# Shaping a minibinder against pyrroloquinoline quinone biosynthesis protein D

An exposed phenylalanine, flanked by arginines, marks a patch of beta strands on the target, pyrroloquinoline quinone biosynthesis protein D from Micromonospora. A helical minibinder of 90 residues is modelled against this patch.

Target sequence: MTPDTVPSLKLDTRWRSFRGKVFIARGDQAFELSEVAAFVYKRIDGNRSIRQIGEELAGEYDIPVDEAVSDIVELLTDLASAGVIDVKSA

Starting binder sequence: NPEEKIIEIVDKAFEIVEKALEEDENFSKDFRNMVKELKEEFEESEDPVGDALVYLQILLILLKEKKAKKLVEIIKELIQELIKELEKLQ

Predicted starting complex, target first:
Amino acid sequence: MTPDTVPSLKLDTRWRSFRGKVFIARGDQAFELSEVAAFVYKRIDGNRSIRQIGEELAGEYDIPVDEAVSDIVELLTDLASAGVIDVKSA
Amino acid sequence: NPEEKIIEIVDKAFEIVEKALEEDENFSKDFRNMVKELKEEFEESEDPVGDALVYLQILLILLKEKKAKKLVEIIKELIQELIKELEKLQ
């Protein structure tokens, strides 16, 4: 997984907000997302690369882009392991 | 048909949980209201078949947070039934 990787959602992954919290689910997997994780998740559109999402995250939270990209790779590794996203090699 | 069964499973899940919460004073009024709110959001869904899984998964997360072990096992079984019905639509 590299900054040029373009993540996409699995076809049957759904999310909902409830009481200000964001939840995602697919099959027998479900998670509450942190605010930062929800920000990243909502930008997974099969079109934006990890680098592009990282630039948006860095701007929103005033952190270095390299740090934002590293955080996104860690998050997406967890989501991919849980089967809620697809990644393809850049 | 699978779509009708999916809605019935979710309705059954909320009925079971709400009844159990009314009968057990160890659960707070706030938690009972929270479950009622979740049920009402599902009932207002524009795509209840598509949203069924994420709403049951949220219900399961809430029950786990309250350590409602008996209800957790019941909802887990209903989620597995729901997944089986969803697979018939694919």

All structures and binding effects here are computed rather than measured, so they may be mistaken. Each variant is made from, and compared with, the best design so far, called the reference. Mutations are always in the binder and are carried forward only when a variant becomes the new reference.

## Variant 1: E37D+E41G+Q57M+I83V

On binder helix 2, E37 and E41 lie against target F18, and E37 pairs with target R19. Q57 on helix 3 touches target A25 and A30 and hydrogen-bonds to the G27 backbone, while I83 on helix 4 meets target G27 and D28. True or false: these mutations would boost predicted affinity.

Result: False; predicted affinity falls sharply. The binder cannot be placed reliably, so no single contact or mutation can be blamed.

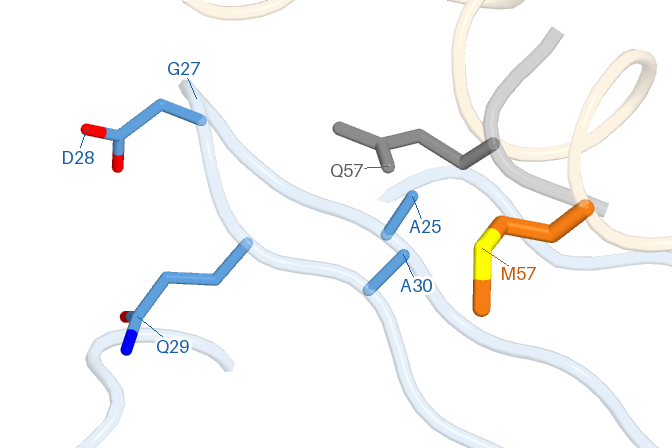
Q57M with target A25, G27, D28, Q29 and A30; close-ups show old side chains gray, new ones orange and target residues blue. Each close-up shows one of several predicted models, with close polar atoms joined by dashes; the text counts only contacts that most of the models share.

## Variant 2: E37W

Binder E37 rests on target F18 and forms a salt bridge with R19. Can you tell whether tryptophan here damages the interface?

Result: Yes, binding is predicted to suffer. W37 touches both residues without the bridge, and binder V54 and I58 gain contacts with target W15 and F18, respectively. The added bulk, perhaps together with the lost charge, may be responsible.

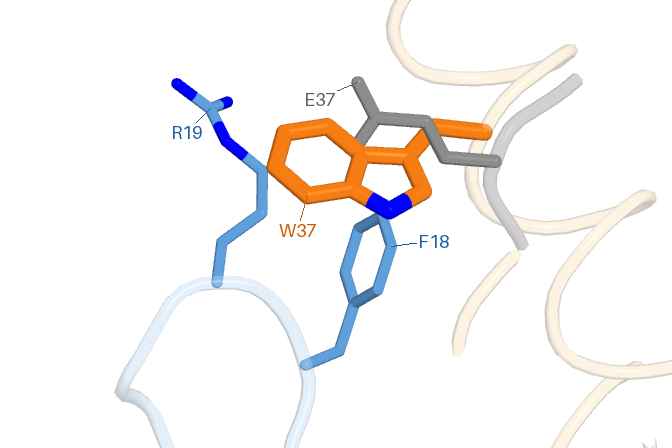
E37W with target F18 and R19.

## Variant 3: E37N+G50K+D51T+L53N

Binder E37 meets target F18 and R19. On helix 3, G50 grazes target R14, D51 pairs with target R14 and R16, and L53 rests on target G27. Is this variant predicted to bind more tightly than the reference?

Result: No, modelled binding is essentially unchanged. N37 only brushes target F18, K50 presses its positive charge against target R14, T51 touches target R16, and N53 hydrogen-bonds to the target's G27 backbone. The salt bridges from binder positions 37, 47 and 51 disappear, so they may be dispensable or their loss offset.

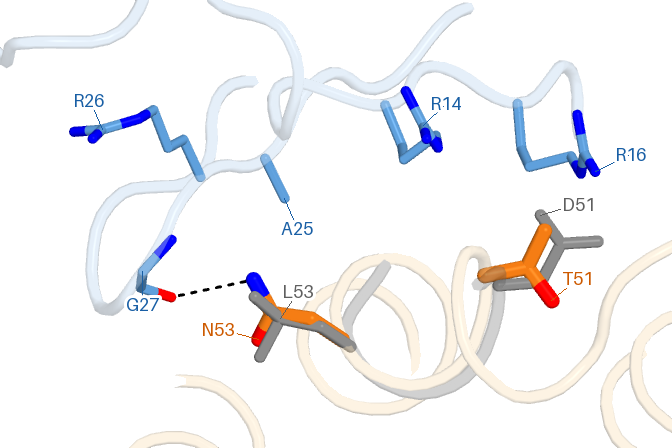
L53N+D51T with target R14, R16, A25, R26 and G27.

## Variant 4: N1S

N1, the binder's first residue, has no lasting contact with the target. True or false: serine would raise predicted affinity.

Result: False; predicted affinity stays level. S1 also sits outside the interface, which probably explains the indifference.

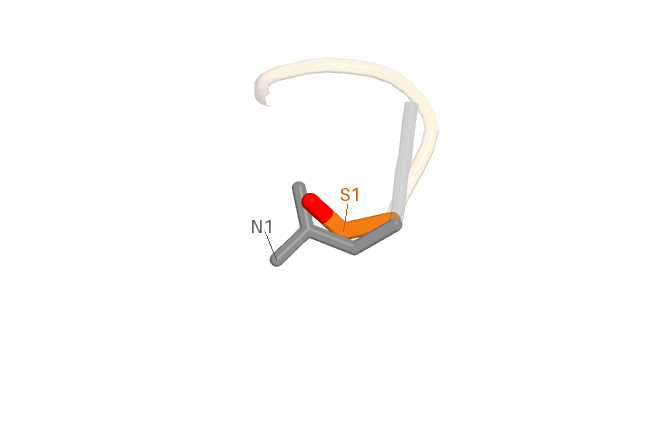
N1S, with no target residue near enough to draw.

## Variant 5: L53R

Binder L53 lies against G27 in a target loop. Would you expect arginine here to damage the interface?

Result: Yes, predicted binding suffers badly. R53 still touches target G27, so the contacts do not explain the drop. A long, positive side chain may be hard to accommodate against this loop on an arginine-rich surface.

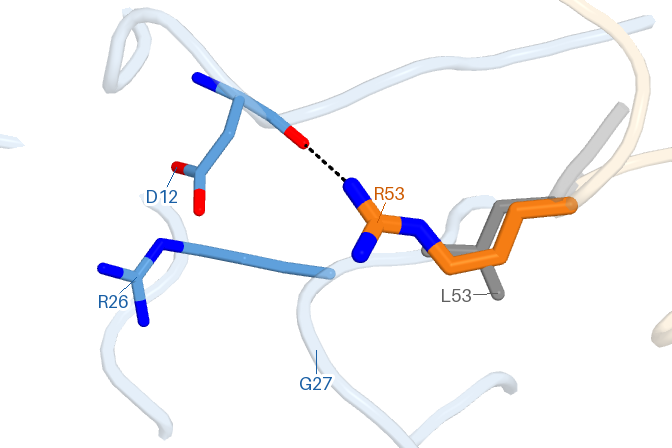
L53R with target D12, R26 and G27.

## Variant 6: N33E+Y55I+L62Y+Q90L

Binder N33 on helix 2 skims target R19. On helix 3, Y55 leans on target R16 and L62 just reaches target F18, while the terminal Q90 has no regular partner. Does this variant bind more tightly in the model?

Result: No, computed binding is about the same. E33, I55 and L90 behave like their predecessors. Binder Y62 and I58 now settle on target F18, and binder E41 pairs with target R16, without net benefit.

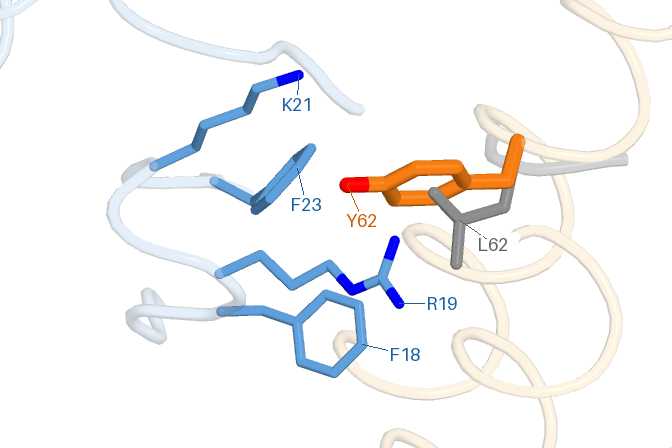
L62Y with target F18, R19, K21 and F23.

## Variant 7: M34I

M34 on binder helix 2 sits against target F18 and R19. True or false: isoleucine would boost predicted affinity.

Result: False; predicted affinity holds level, despite added contacts from binder E37, V54 and I58. I34 keeps both partners, suggesting that either hydrophobic side chain can cover this spot.

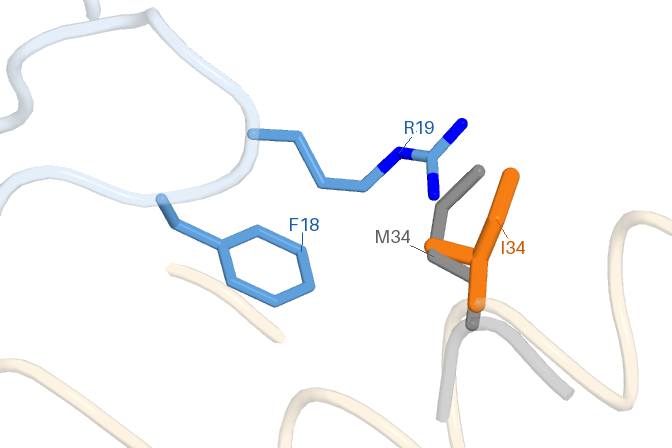
M34I with target F18 and R19.

## Variant 8: L53V

Valine shortens binder L53, the helix 3 residue resting on target G27. Can you say whether this harms the interface?

Result: No, binding is predicted to benefit, and this variant becomes the reference. V53 still meets target G27, although binder I61 loses touch with target A30. Glycine has no side chain, so a compact partner may fit its backbone more comfortably, but the contacts alone do not establish this.

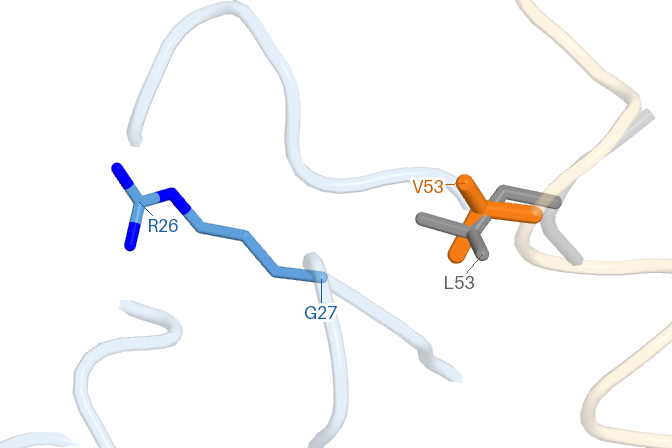
L53V with target R26 and G27.

## Variant 9: I83K

I83 on binder helix 4 covers target G27 and D28. Is the lysine variant expected to bind more tightly than the reference?

Result: No; predicted binding is weaker. K83 forms a salt bridge with target D28 but leaves G27. A charge pair competing with water probably fails to repay the lost hydrophobic cover.

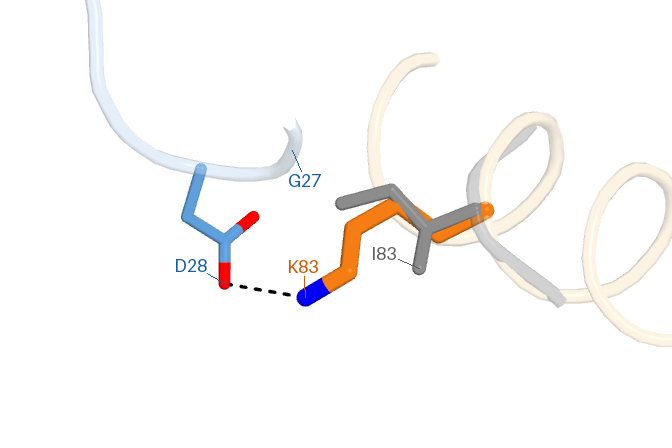
I83K with target G27 and D28.

## Variant 10: V54N

V54 on binder helix 3 nestles among target R14, R16 and A25. True or false: asparagine would increase predicted affinity.

Result: False; predicted affinity drops steeply. N54 touches both arginines and hydrogen-bonds to the target's R14 backbone, but loses A25. Burying a polar amide here probably costs more than the hydrogen bond returns.

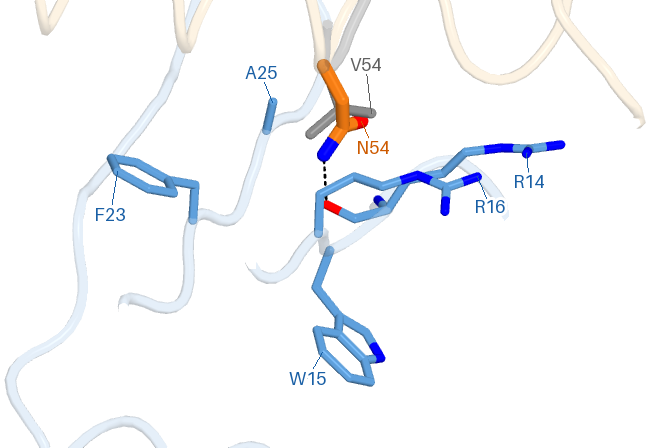
V54N with target R14, W15, R16, F23 and A25.

## Variant 11: E65K

E65 on binder helix 3 lies near target E32, which is also negative. Would you expect lysine here to damage the interface?

Result: No, modelled binding improves, and E65K joins L53V in the reference. K65 forms a salt bridge with target E32. Turning repulsion into attraction apparently outweighs the nearby positive charge of target K21.

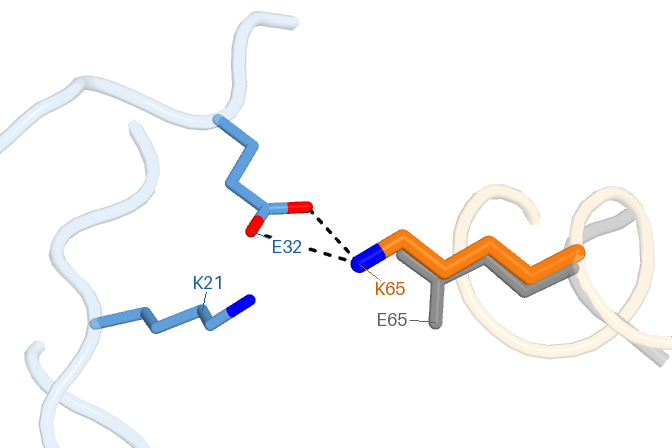
E65K with target K21 and E32.

## Variant 12: Q57H

Binder Q57 touches target A25 and A30 and hydrogen-bonds to the G27 backbone. Does histidine give tighter predicted binding than the reference?

Result: No, predicted binding hardly changes. H57 preserves those interactions, which may be why it serves equally well. It also reaches target D28 and Q29, to no evident advantage.

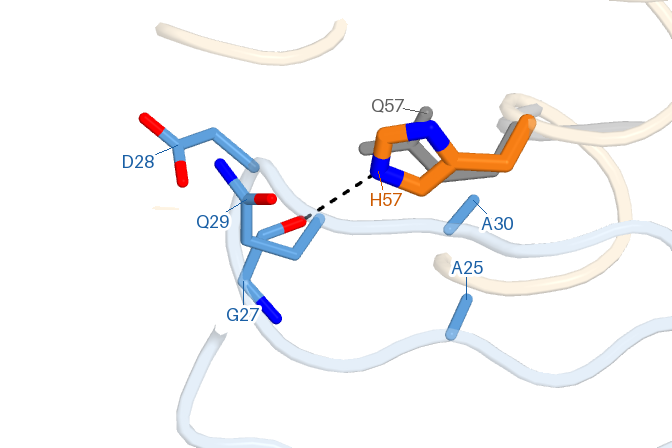
Q57H with target A25, G27, D28, Q29 and A30.

## Variant 13: L38F

L38 on binder helix 2 presses against target F18. True or false: phenylalanine would boost predicted affinity.

Result: False; predicted affinity goes down. F38 still meets target F18, and binder E41 and I61 gain interactions with target R16 and A30, respectively, so the contacts leave the decline unexplained. The rigid ring may fit less well than leucine.

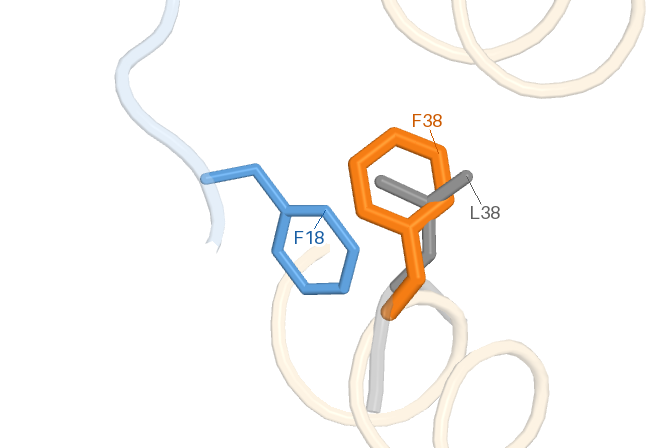
L38F with target F18.

## Variant 14: I83L

Leucine moves the branch point of binder I83, which lies over target G27 and D28. Can you tell whether this damages the interface?

Result: No, binding is predicted to hold. L83 covers the same residues, consistent with hydrophobic character mattering more here than exact shape.

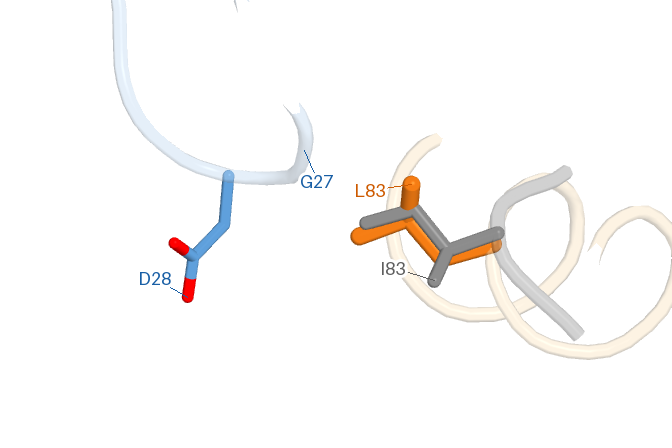
I83L with target G27 and D28.

## Variant 15: M34Q+L38M+E41V+D51G

Binder M34, L38 and E41 surround target F18, with M34 also touching target R19. Binder D51 pairs with target R14. Is this variant predicted to bind more tightly than the reference?

Result: No; computed binding is far weaker. M38 stays on target F18, but Q34 keeps only target R19, V41 disengages, and G51 merely grazes target R16. Binder D47 switches from target R14 to R16, and binder V53 leaves target G27. Uncovering F18 and putting flexible glycine in a helix may both contribute, but their effects cannot be separated.

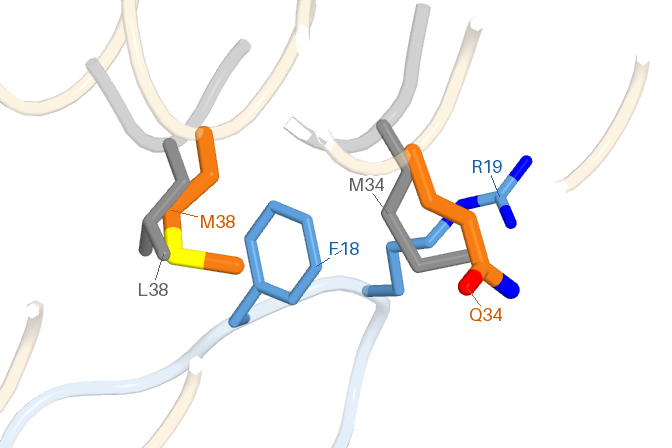
M34Q+L38M with target F18 and R19.

## Variant 16: V54L

In the reference, binder V54 contacts target R14, W15, R16 and A25. True or false: leucine would raise predicted affinity.

Result: False; predicted affinity stays level. L54 keeps these partners and adds target I24, suggesting room for a larger hydrophobic side chain but no reward for size alone.

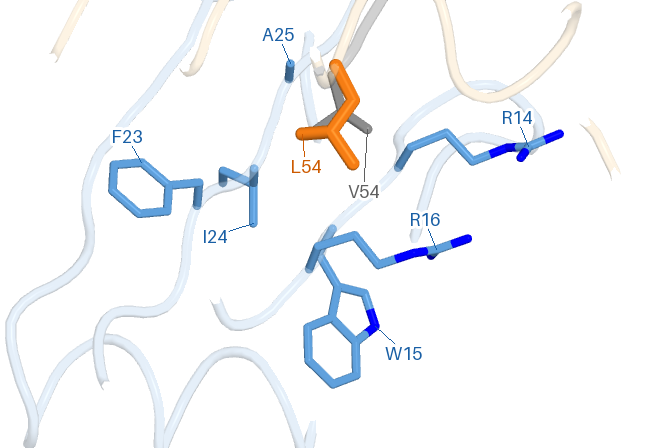
V54L with target R14, W15, R16, F23, I24 and A25.

## Variant 17: P2V+V53N+V54I+Q57H

P2 on binder helix 1 lies outside the interface. On helix 3, V53 touches target G27, V54 meets target R14, W15, R16 and A25, and Q57 engages target A25, A30 and the G27 backbone. Would you expect these mutations to damage the interface?

Result: No, predicted binding benefits, making this the new reference. N53 and H57 both hydrogen-bond to the target's G27 backbone, and H57 adds target D28. I54 trades target W15 for F23 and I24, while V2 stays uninvolved. Fuller packing and the added hydrogen bond may cooperate, but no single mutation earns the credit, and Q57H alone is neutral.

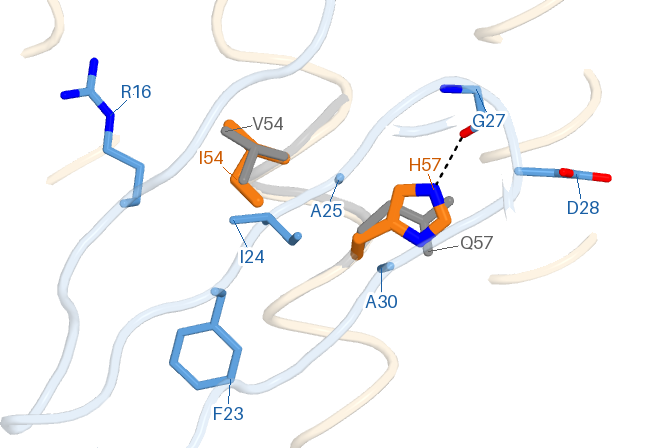
V54I+Q57H with target R16, F23, I24, A25, G27, D28 and A30.

## The resulting design: P2V+L53N+V54I+Q57H+E65K

Variant 17 is the best overall. It is predicted to bind far better than the starting binder, with a confidently modelled interface.

Final binder sequence: NVEEKIIEIVDKAFEIVEKALEEDENFSKDFRNMVKELKEEFEESEDPVGDANIYLHILLILLKKKKAKKLVEIIKELIQELIKELEKLQ

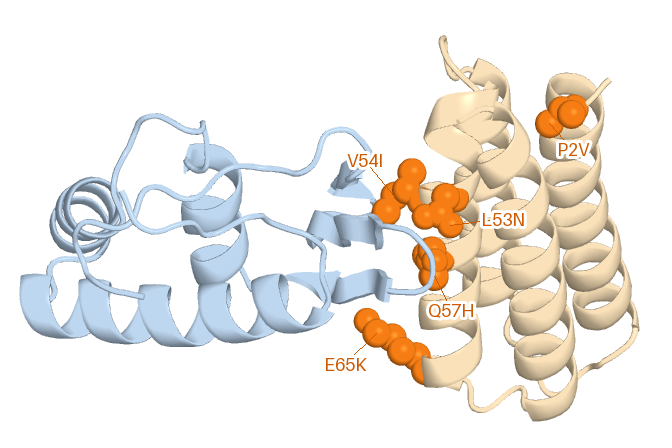
The final complex, with the target pale blue, the binder pale orange and side chains that differ from the start as orange spheres.

## What this target wants from a binder

The predictions favor a helix laid across the target's strands, with hydrophobic binder residues at 54, 58 and 61 covering the area around target F23 and A25. Position 54 accepts valine, leucine or, in combination, isoleucine. At the target's G27 loop, they favor valine or possibly asparagine at binder position 53, hydrogen-bonding glutamine or histidine at 57, and isoleucine or leucine at 83.

Binder M34, E37, L38 and E41 enclose target F18, with isoleucine also acceptable at 34. Lysine at 65 is preferred opposite target E32. Binder E37, D47 and D51 pair with the target's arginines, although one combination loses those bridges without a predicted penalty.

The predictions argue against arginine at binder position 53, asparagine at 54, lysine at 83, tryptophan at 37 and phenylalanine at 38. Extra contacts alone are a poor guide, since several variants gain them while modelled binding stays level or weakens.